Biochemist: Start with the surface. The target is ribonuclease VapC from Promicromonosporaceae, perhaps one domain of it, and the binder is a nanobody. What does it cover?

Structural biologist: A greasy patch on the target, built from strands with helix residues beside it and ringed by loops. Acidic side chains are scattered through it, so it offers both nonpolar surface and negative charge. Everything here is computed, not measured: a model predicts each complex, and the binding changes reflect how it rates the interface.

Biochemist: These are the two chains, each numbered sequentially from its first residue.

Target sequence: MTTDVASYIDSSIALRMILDDPGSKAVRAWWTAARNAGEEIYASKLLQVEMARVLQREKLSLALSMPVLSALWLIDMDDDVIRAASTISTGKHLRSLDAIHLGTATLLAPDGITVVTHDIRMREVADGLGLTVIDPAE

Starting nanobody sequence: QVQLVETGGGLVQPGGSLKLSCAASGSLEDFFRVGWYRQAPGKQRELVATMFRSGLTRSEDSVKGRFTISRDNAKNTVYLQMNSLKPEDTAVYYCNARERGGTRDSYWGQGTQVTVSS

This is the structural model for those sequences.
């Protein structure tokens, strides 16, 4: 029996697929291995905005994000996601955008979702919520 | 082996509505996600909308605000309410489900034709 793993990524992972930031090589290796294993990779629809804003700031074509976005299962930001994000209990500072990601991941977690992030604050909050979390660049 | 049966297709005028049903032979709780794809003549099959066991959804941008996916766990049925239909929505609509656990096998229905024409 093959262990079937689904992953949820935030912008720290998605952007490392197209930019040369610290850890990008490790993220791309992780991505390639996950895709080769048939793993489905999930994210919030919010990711489209996050990537667009960074690409515009860096004066890069928005087209660079399309291969990454088209490979993802982008989850809608419905009322359940908003409620989950709004009710996250943590003693750590959590930005609204990060709360959307974790709210989405929390709702998927009963089906075996692993959070994949290179953002230490995201990792710390996810750990505190009992989510499975990895950082492929560590 | 899981069977998925689509119903509810047909001919409708632009601006009209249809509700598609996908009845599963087993419990919807056995699936990670159940949803709808469509394939228009000469085009690749594309995701329309899917619902995860958690209730989360994924919808194609072109149908957002017009199509609503829902489910009835007691009937093991997933629905696609299609409103404000346009000629470009003409396609064969297929139900697809992905199993929880193991290899997460995927199952397809036989499809139901939706034709939007004046």

Structural biologist: In the starting complex, the binder's Phe32 and Arg33 in CDR1, Phe52 and Leu56 in CDR2, and Arg98 in CDR3 meet the patch. The target's side includes Tyr42, Trp73, Ile75, Leu107 and Leu108, with Glu40 and Asp111 as acidic partners.

Biochemist: Take Arg98→Leu, in CDR3. The binder's Arg98 lies against the target's Glu40 and forms a salt bridge with it. Is complex formation with the target predicted to be favoured or disfavoured by this replacement?

Structural biologist: Disfavoured, by a plain margin, so the parent sequence stays as it is. The model finds no reliable placement for the variant. Leu cannot pair with the charge on the target's Glu40, which may contribute.

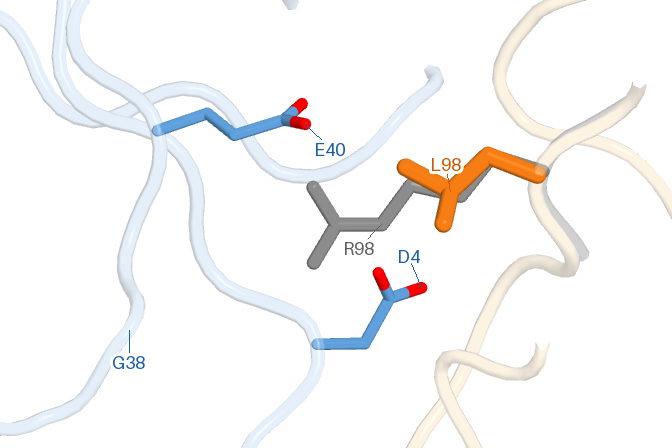
Close-up of Arg98→Leu with the target's Asp4, Gly38 and Glu40; the old side chain is gray, the new one orange and the target's residues blue. The close-ups each come from a single predicted structure, whose polar contacts are dashed; the text follows the consensus of the predictions, so the two can differ.

Biochemist: Next is Arg33→Pro, in CDR1. The binder's Arg33 has a salt bridge with the target's Glu40 and rests on the target's Trp73. What's the predicted effect of the replacement on binding?

Structural biologist: Negative, and strongly so; the parent sequence is kept. No dependable pose emerges. Pro has neither the positive charge nor the reach of Arg, so both contacts are probably hard to replace.

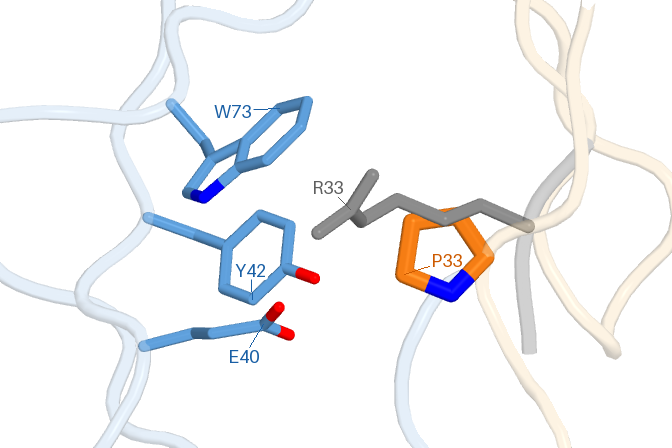
Close-up of Arg33→Pro with the target's Glu40, Tyr42 and Trp73.

Biochemist: Now Thr50→Ile, in CDR2. The binder's Thr50 sits against the target's Trp73. Say whether the replacement raises predicted binding.

Structural biologist: It doesn't; it lowers it by a large margin, and Thr50 remains. The variant has no trustworthy pose, so there are no new contacts to read. Ile is bulkier and less polar than Thr, and this spot may not tolerate that, but the contacts alone don't explain so large a fall.

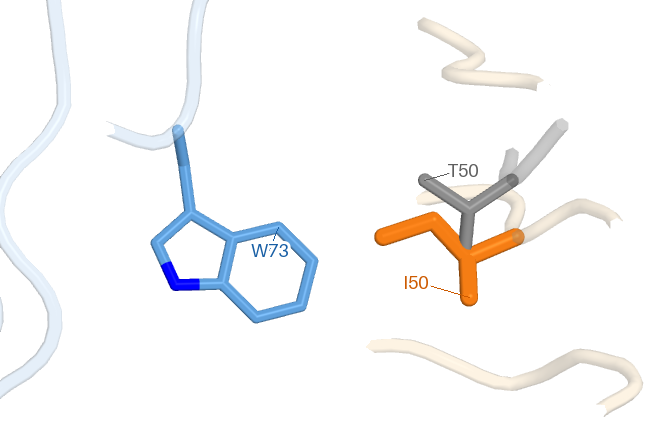
Close-up of Thr50→Ile with the target's Trp73.

Biochemist: Back to CDR3 with Arg98→Lys. The old residue is the same Arg98, packed against the target's Glu40 and salt-bridged to it. Is predicted binding better after the replacement, or not?

Structural biologist: Better, yes, by a plain margin, and Lys98 enters the parent sequence. The binder's Lys98 now packs against the target's Val5 as well as Glu40, while the binder's Arg104 loses its salt bridge with the target's Asp4. Lys is slimmer than Arg at its tip but still positive, which may suit a spot that is part greasy, part acidic.

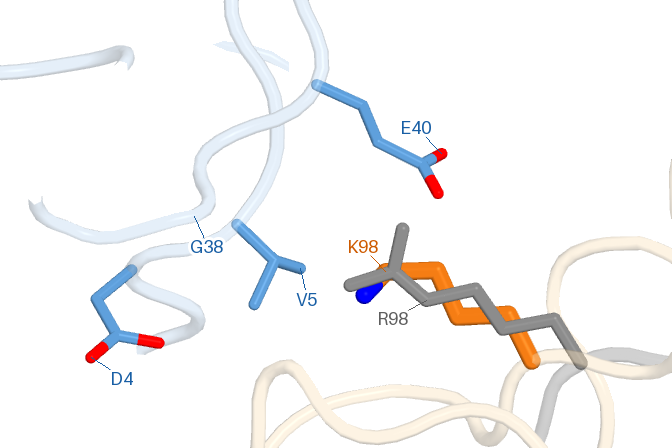
Close-up of Arg98→Lys with the target's Asp4, Val5, Gly38 and Glu40.

Biochemist: In CDR2, Phe52→Ser. The binder's Phe52 nestles among the target's Tyr42, Ile75 and Leu108. Does the model expect this replacement to favour or disfavour complex formation?

Structural biologist: It is strongly disfavoured, and Phe52 stays in the parent sequence. The model can't place the variant with confidence. Ser is small and polar, so it probably cannot fill the greasy contact that Phe makes.

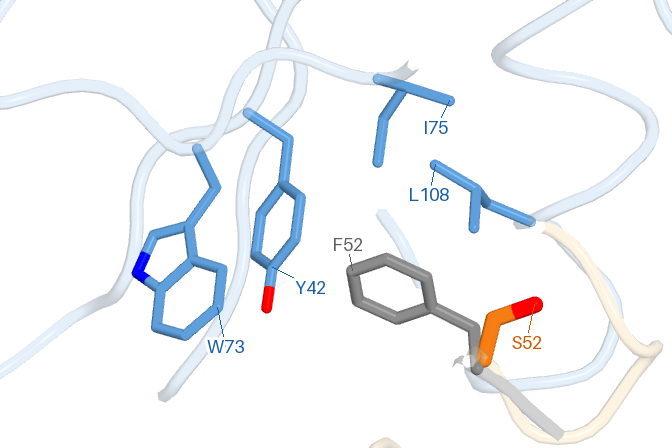
Close-up of Phe52→Ser, the variant laid onto the earlier design's pose, with the target's Tyr42, Trp73, Ile75 and Leu108.

Biochemist: Position 33 again, now Arg33→His. The binder's Arg33 still bridges to the target's Glu40 and lies on the target's Trp73. What is the predicted effect on binding?

Structural biologist: Negative, though less severely than with Pro; the parent sequence is unchanged. His33 keeps the contact with the target's Trp73 but not the salt bridge with Glu40. Elsewhere, the binder's Phe32 leaves the target's Ile113, and its Arg104 loses a hydrogen bond to the backbone of the target's Ala37. The missing salt bridge is a likely part of the cost.

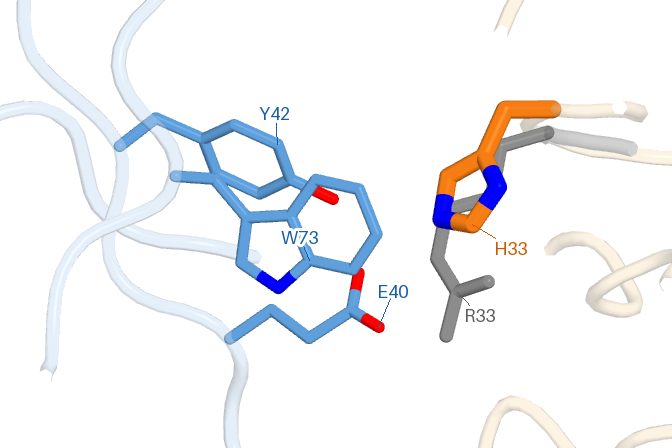
Close-up of Arg33→His with the target's Glu40, Tyr42 and Trp73.

Biochemist: Consider Gly102→Thr, in CDR3. The binder's Gly102 only grazes the target's Thr3. Does the replacement raise predicted binding?

Structural biologist: It doesn't; it lowers it plainly, so Gly102 is retained. Thr102 has just light contact with the target's Thr3 and Asp4. The losses lie elsewhere: the binder's Phe32 from the target's Ile113, its Phe52 from Leu108, and its Arg104 from the backbone of Ala37. The added side chain may disturb the loop, though the contacts don't prove it.

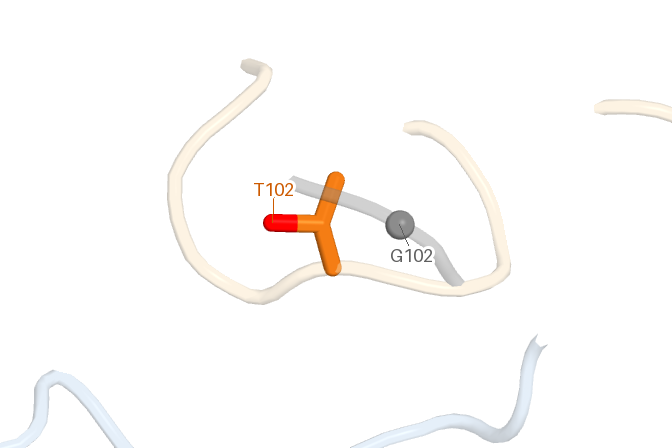
Close-up of Gly102→Thr, the old binder laid onto the new pose, with no target residue close enough to be drawn.

Biochemist: Then Phe32→Ile, in CDR1. The binder's Phe32 packs against the target's Tyr42, Asp111 and Ile113. Is binding predicted to be better afterwards, or not?

Structural biologist: Not. It's far worse, and Phe32 remains in the parent sequence. The model gives no reliable pose. Ile is nonpolar too, so greasiness alone doesn't seem to be enough; the larger, aromatic side chain probably matters.

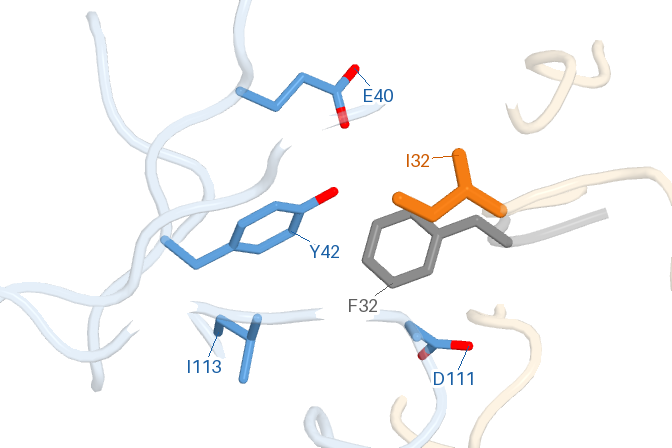
Close-up of Phe32→Ile with the target's Glu40, Tyr42, Asp111 and Ile113.

Biochemist: In CDR2, Arg53→Tyr. The binder's Arg53 packs on the target's Asp111 and forms a salt bridge with it. Is complex formation predicted to be favoured or disfavoured?

Structural biologist: Disfavoured, plainly, so Arg53 is kept. Tyr53 rests on the target's Pro110 and Asp111 but shows no polar bond to Asp111, a loss that may count against it. Around it, the binder's Phe32 moves from the target's Ile113 to Ala6, its Leu56 leaves Ile75, and its Thr57 loses a backbone-to-backbone hydrogen bond with Asp76.

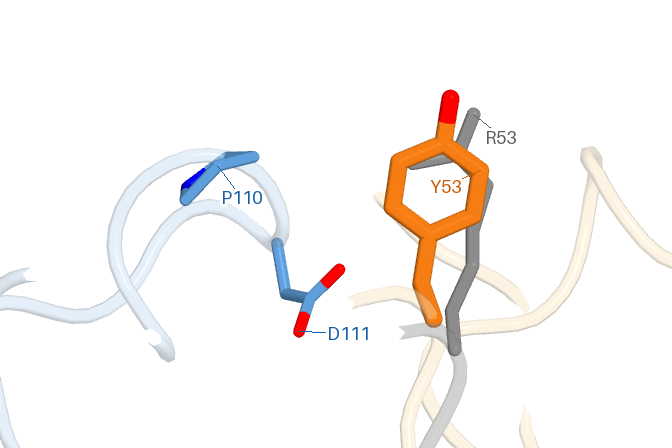
Close-up of Arg53→Tyr with the target's Pro110 and Asp111.

Biochemist: Position 98 returns with Lys98→Tyr. The binder's Lys98 packs against the target's Val5 and Glu40. What's the predicted effect on binding?

Structural biologist: Negative, by a large margin; Lys98 stays in the parent sequence. The predicted pose can't be relied on, so it offers no replacement contacts. A bulky aromatic ring may simply be too large for this spot.

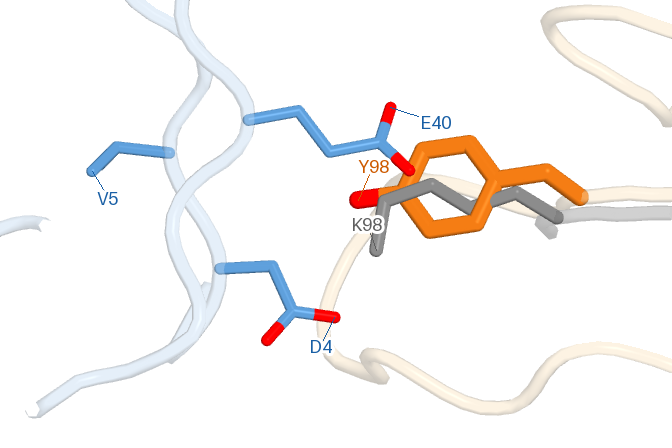
Close-up of Lys98→Tyr with the target's Asp4, Val5 and Glu40.

Biochemist: And Lys98→His, with the same old contacts to the target's Val5 and Glu40? Say whether it raises predicted binding.

Structural biologist: It doesn't; it lowers it, plainly but less than Tyr does. The parent sequence holds. His98 has only a slight touch on the target's Glu40 and loses Val5, and that weaker packing may be the reason. The binder's Ser54 gains a hydrogen bond to the backbone of the target's Leu107, but its Phe32 leaves Ile113, its Arg58 leaves Leu74, and its Thr57 loses the backbone pairing with Asp76.

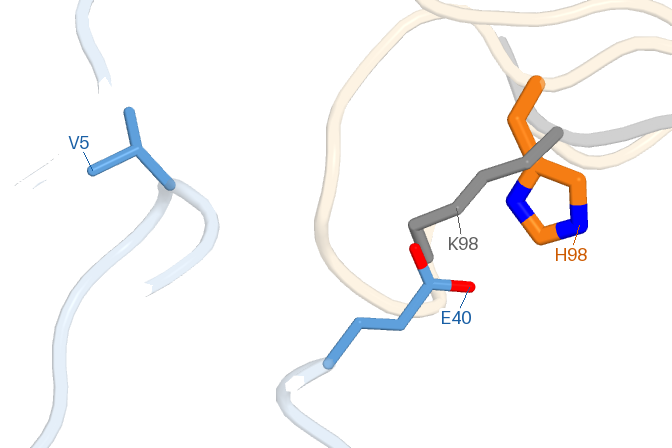
Close-up of Lys98→His with the target's Val5 and Glu40.

Biochemist: Now a small change in CDR2, Thr57→Ser. The binder's Thr57 pairs backbone to backbone with the target's Asp76. Is predicted binding better after it, or not?

Structural biologist: Not. It's plainly worse, and Thr57 is retained. Ser57 has no lasting contact with the target. The binder's Arg53 and Ser54 gain hydrogen bonds to the backbones of the target's Pro110 and Leu107, and its Phe32 reaches Ala6. Against that, its Arg58 leaves Leu74, and the salt bridges from its Asp61 to the target's Lys45 and from its Arg100 to Asp111 disappear. Those lost charge pairs may explain the drop, but why so small a replacement would cause them is unclear.

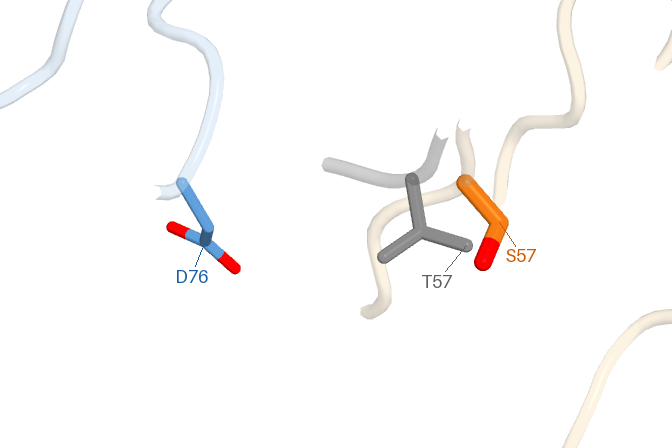
Close-up of Thr57→Ser with the target's Asp76.

Biochemist: Next door, Arg58→Lys. The binder's Arg58 packs against the target's Leu74. Does the model see complex formation as favoured or disfavoured?

Structural biologist: Favoured, by a plain margin, and Lys58 joins Lys98 in the parent sequence. The binder's Lys58 packs on the target's Trp73 and Ile75 and hydrogen-bonds to the backbone of Leu74. The binder's Ser54 also gains a bond to the backbone of Leu107, and its Phe32 trades Ile113 for Ala6. Its Thr50 leaves Trp73 and its Thr57 loses the bond with Asp76, so the gain isn't uniform. Lys may fit because its long nonpolar stretch can lie on greasy residues while its charged end stays polar.

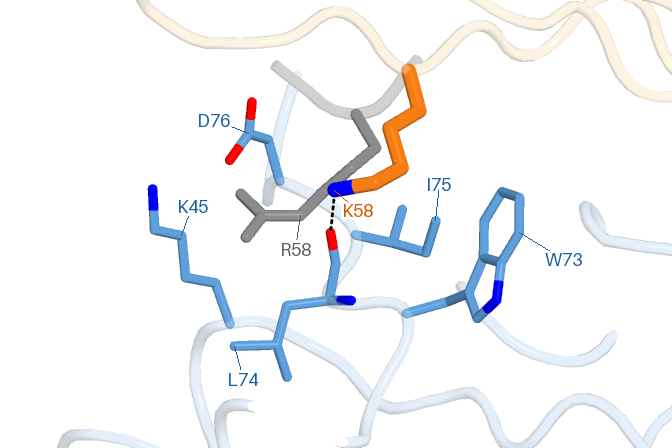
Close-up of Arg58→Lys with the target's Lys45, Trp73, Leu74, Ile75 and Asp76.

Biochemist: CDR1 again, with Phe32→Leu. In this parent sequence, the binder's Phe32 packs against the target's Val5, Ala6, Tyr42 and Ala109. What is the predicted effect?

Structural biologist: Negative, and strongly; Phe32 stays. Leu32 makes only faint contact with the target's Ala6, Glu40, Tyr42 and Leu108, and the binder's Arg104 loses its salt bridge with the target's Glu39. As with Ile, a smaller side chain without a ring probably can't cover the same surface.

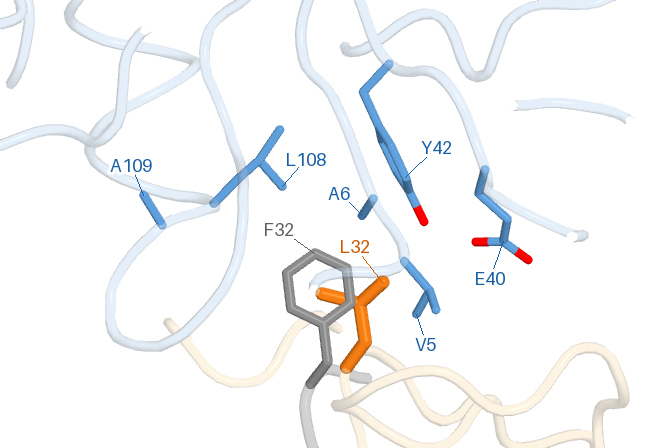
Close-up of Phe32→Leu with the target's Val5, Ala6, Glu40, Tyr42, Leu108 and Ala109.

Biochemist: Return to CDR2 for Arg53→Ser. The binder's Arg53 holds a salt bridge with the target's Asp111. Does the replacement raise predicted binding?

Structural biologist: It doesn't; predicted binding is flat, and the parent sequence keeps Arg53. Ser53 hydrogen-bonds to the target's Asp111, including through its own backbone. The binder's Arg100 gains a bond to the backbone of Pro110, while its Arg104 loses the salt bridge with Glu39. Keeping a polar link to Asp111 may be what offsets the lost charge, a link that Tyr53 lacks.

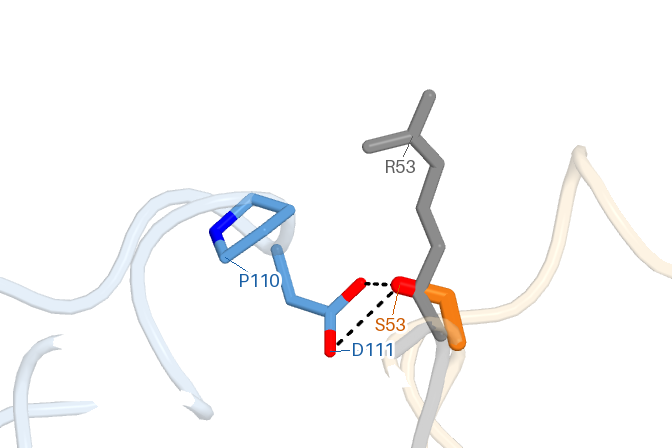
Close-up of Arg53→Ser with the target's Pro110 and Asp111.

Biochemist: In CDR3, Gly101→Ser. The binder's Gly101 lightly brushes the target's Met1, Thr2, Thr3 and Val5. Is binding predicted to be better with Ser, or not?

Structural biologist: Better, yes, plainly, and Ser101 is carried forward. Yet Ser101 itself has only light contact with the target's Thr3 and Val5. The one listed gain is the binder's Arg104 packing on the target's Ala37. The contacts don't really account for the improvement.

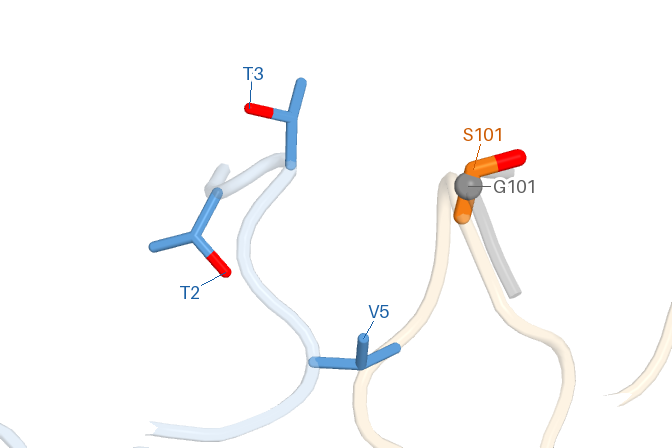
Close-up of Gly101→Ser with the target's Thr2, Thr3 and Val5.

Biochemist: Position 98 once more, with Lys98→Leu. The binder's Lys98 packs on the target's Val5 and Glu40. Is complex formation predicted to be favoured or disfavoured?

Structural biologist: Favoured, by a plain margin, and Leu98 enters the parent sequence. It packs on the same two target residues, and the binder's Arg104 now also packs on Val5. A nonpolar side chain plausibly suits Val5.

Biochemist: But Leu did worse than Arg at this position earlier.

Structural biologist: That comparison was in the starting sequence. This one is against Lys, with Lys58 and Ser101 already present. Either may matter, but no trial isolates which.

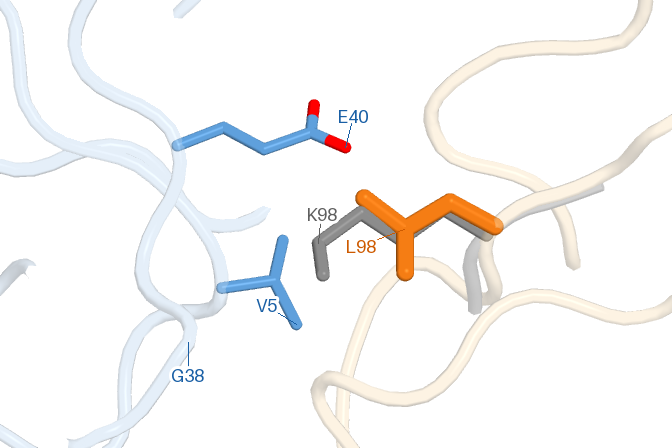
Close-up of Lys98→Leu with the target's Val5, Gly38 and Glu40.

Biochemist: Which sequence is best overall?

Structural biologist: The one carrying Arg58→Lys + Arg98→Leu + Gly101→Ser. It is predicted to bind far better than the starting sequence, with a confidently modelled interface.

Final nanobody sequence: QVQLVETGGGLVQPGGSLKLSCAASGSLEDFFRVGWYRQAPGKQRELVATMFRSGLTKSEDSVKGRFTISRDNAKNTVYLQMNSLKPEDTAVYYCNALERSGTRDSYWGQGTQVTVSS

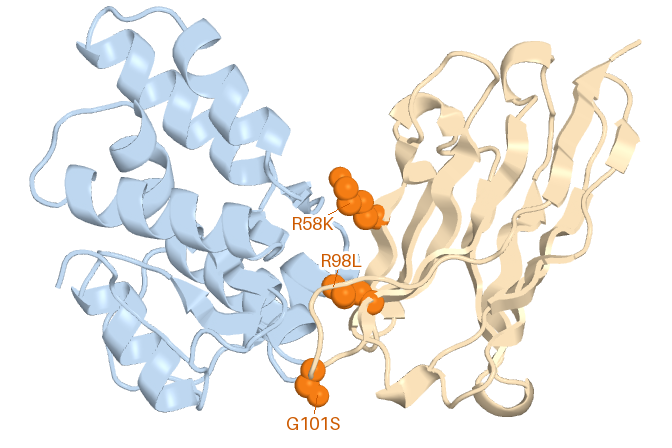
The whole final complex, with the target pale blue, the binder pale orange, and the side chains that differ from the start shown as orange spheres.

Biochemist: So what does this target want from a binder?

Structural biologist: The predictions favor large aromatic side chains at the binder's 32 and 52, set against the target's greasy patch around Tyr42. Ile and Leu both fail badly at 32, as does Ser at 52. At 33 they favor Arg, which pairs with the target's Glu40 and covers Trp73; His keeps only the second contact and does worse.

Biochemist: And the rest of CDR2?

Structural biologist: Lys is preferred over Arg at 58, where it combines nonpolar packing with a polar bond. At 53, Arg and Ser come out level, so a polar link to the target's Asp111 seems more useful than Tyr's bulk. Thr is favored at 50 over Ile and at 57 over Ser, for reasons the contacts leave open.

Biochemist: What about CDR3?

Structural biologist: Position 98 wants a slim side chain that packs on the target's Val5. Lys beats Arg, and Leu beats Lys, but only in the later background; Tyr and His are poor choices. Ser is favored at 101, while 102 is better left as Gly. The binder's Arg100 and Arg104 also form salt bridges, with the target's Asp111 and Glu39, but neither was varied, so their importance is inferred from contacts alone.

Biochemist: And what should a designer avoid?

Structural biologist: Shrinking the aromatics, dropping the charge at 33, or putting a bulky ring at 98. It's also worth retesting a rejected residue once its surroundings change, as Leu98 shows.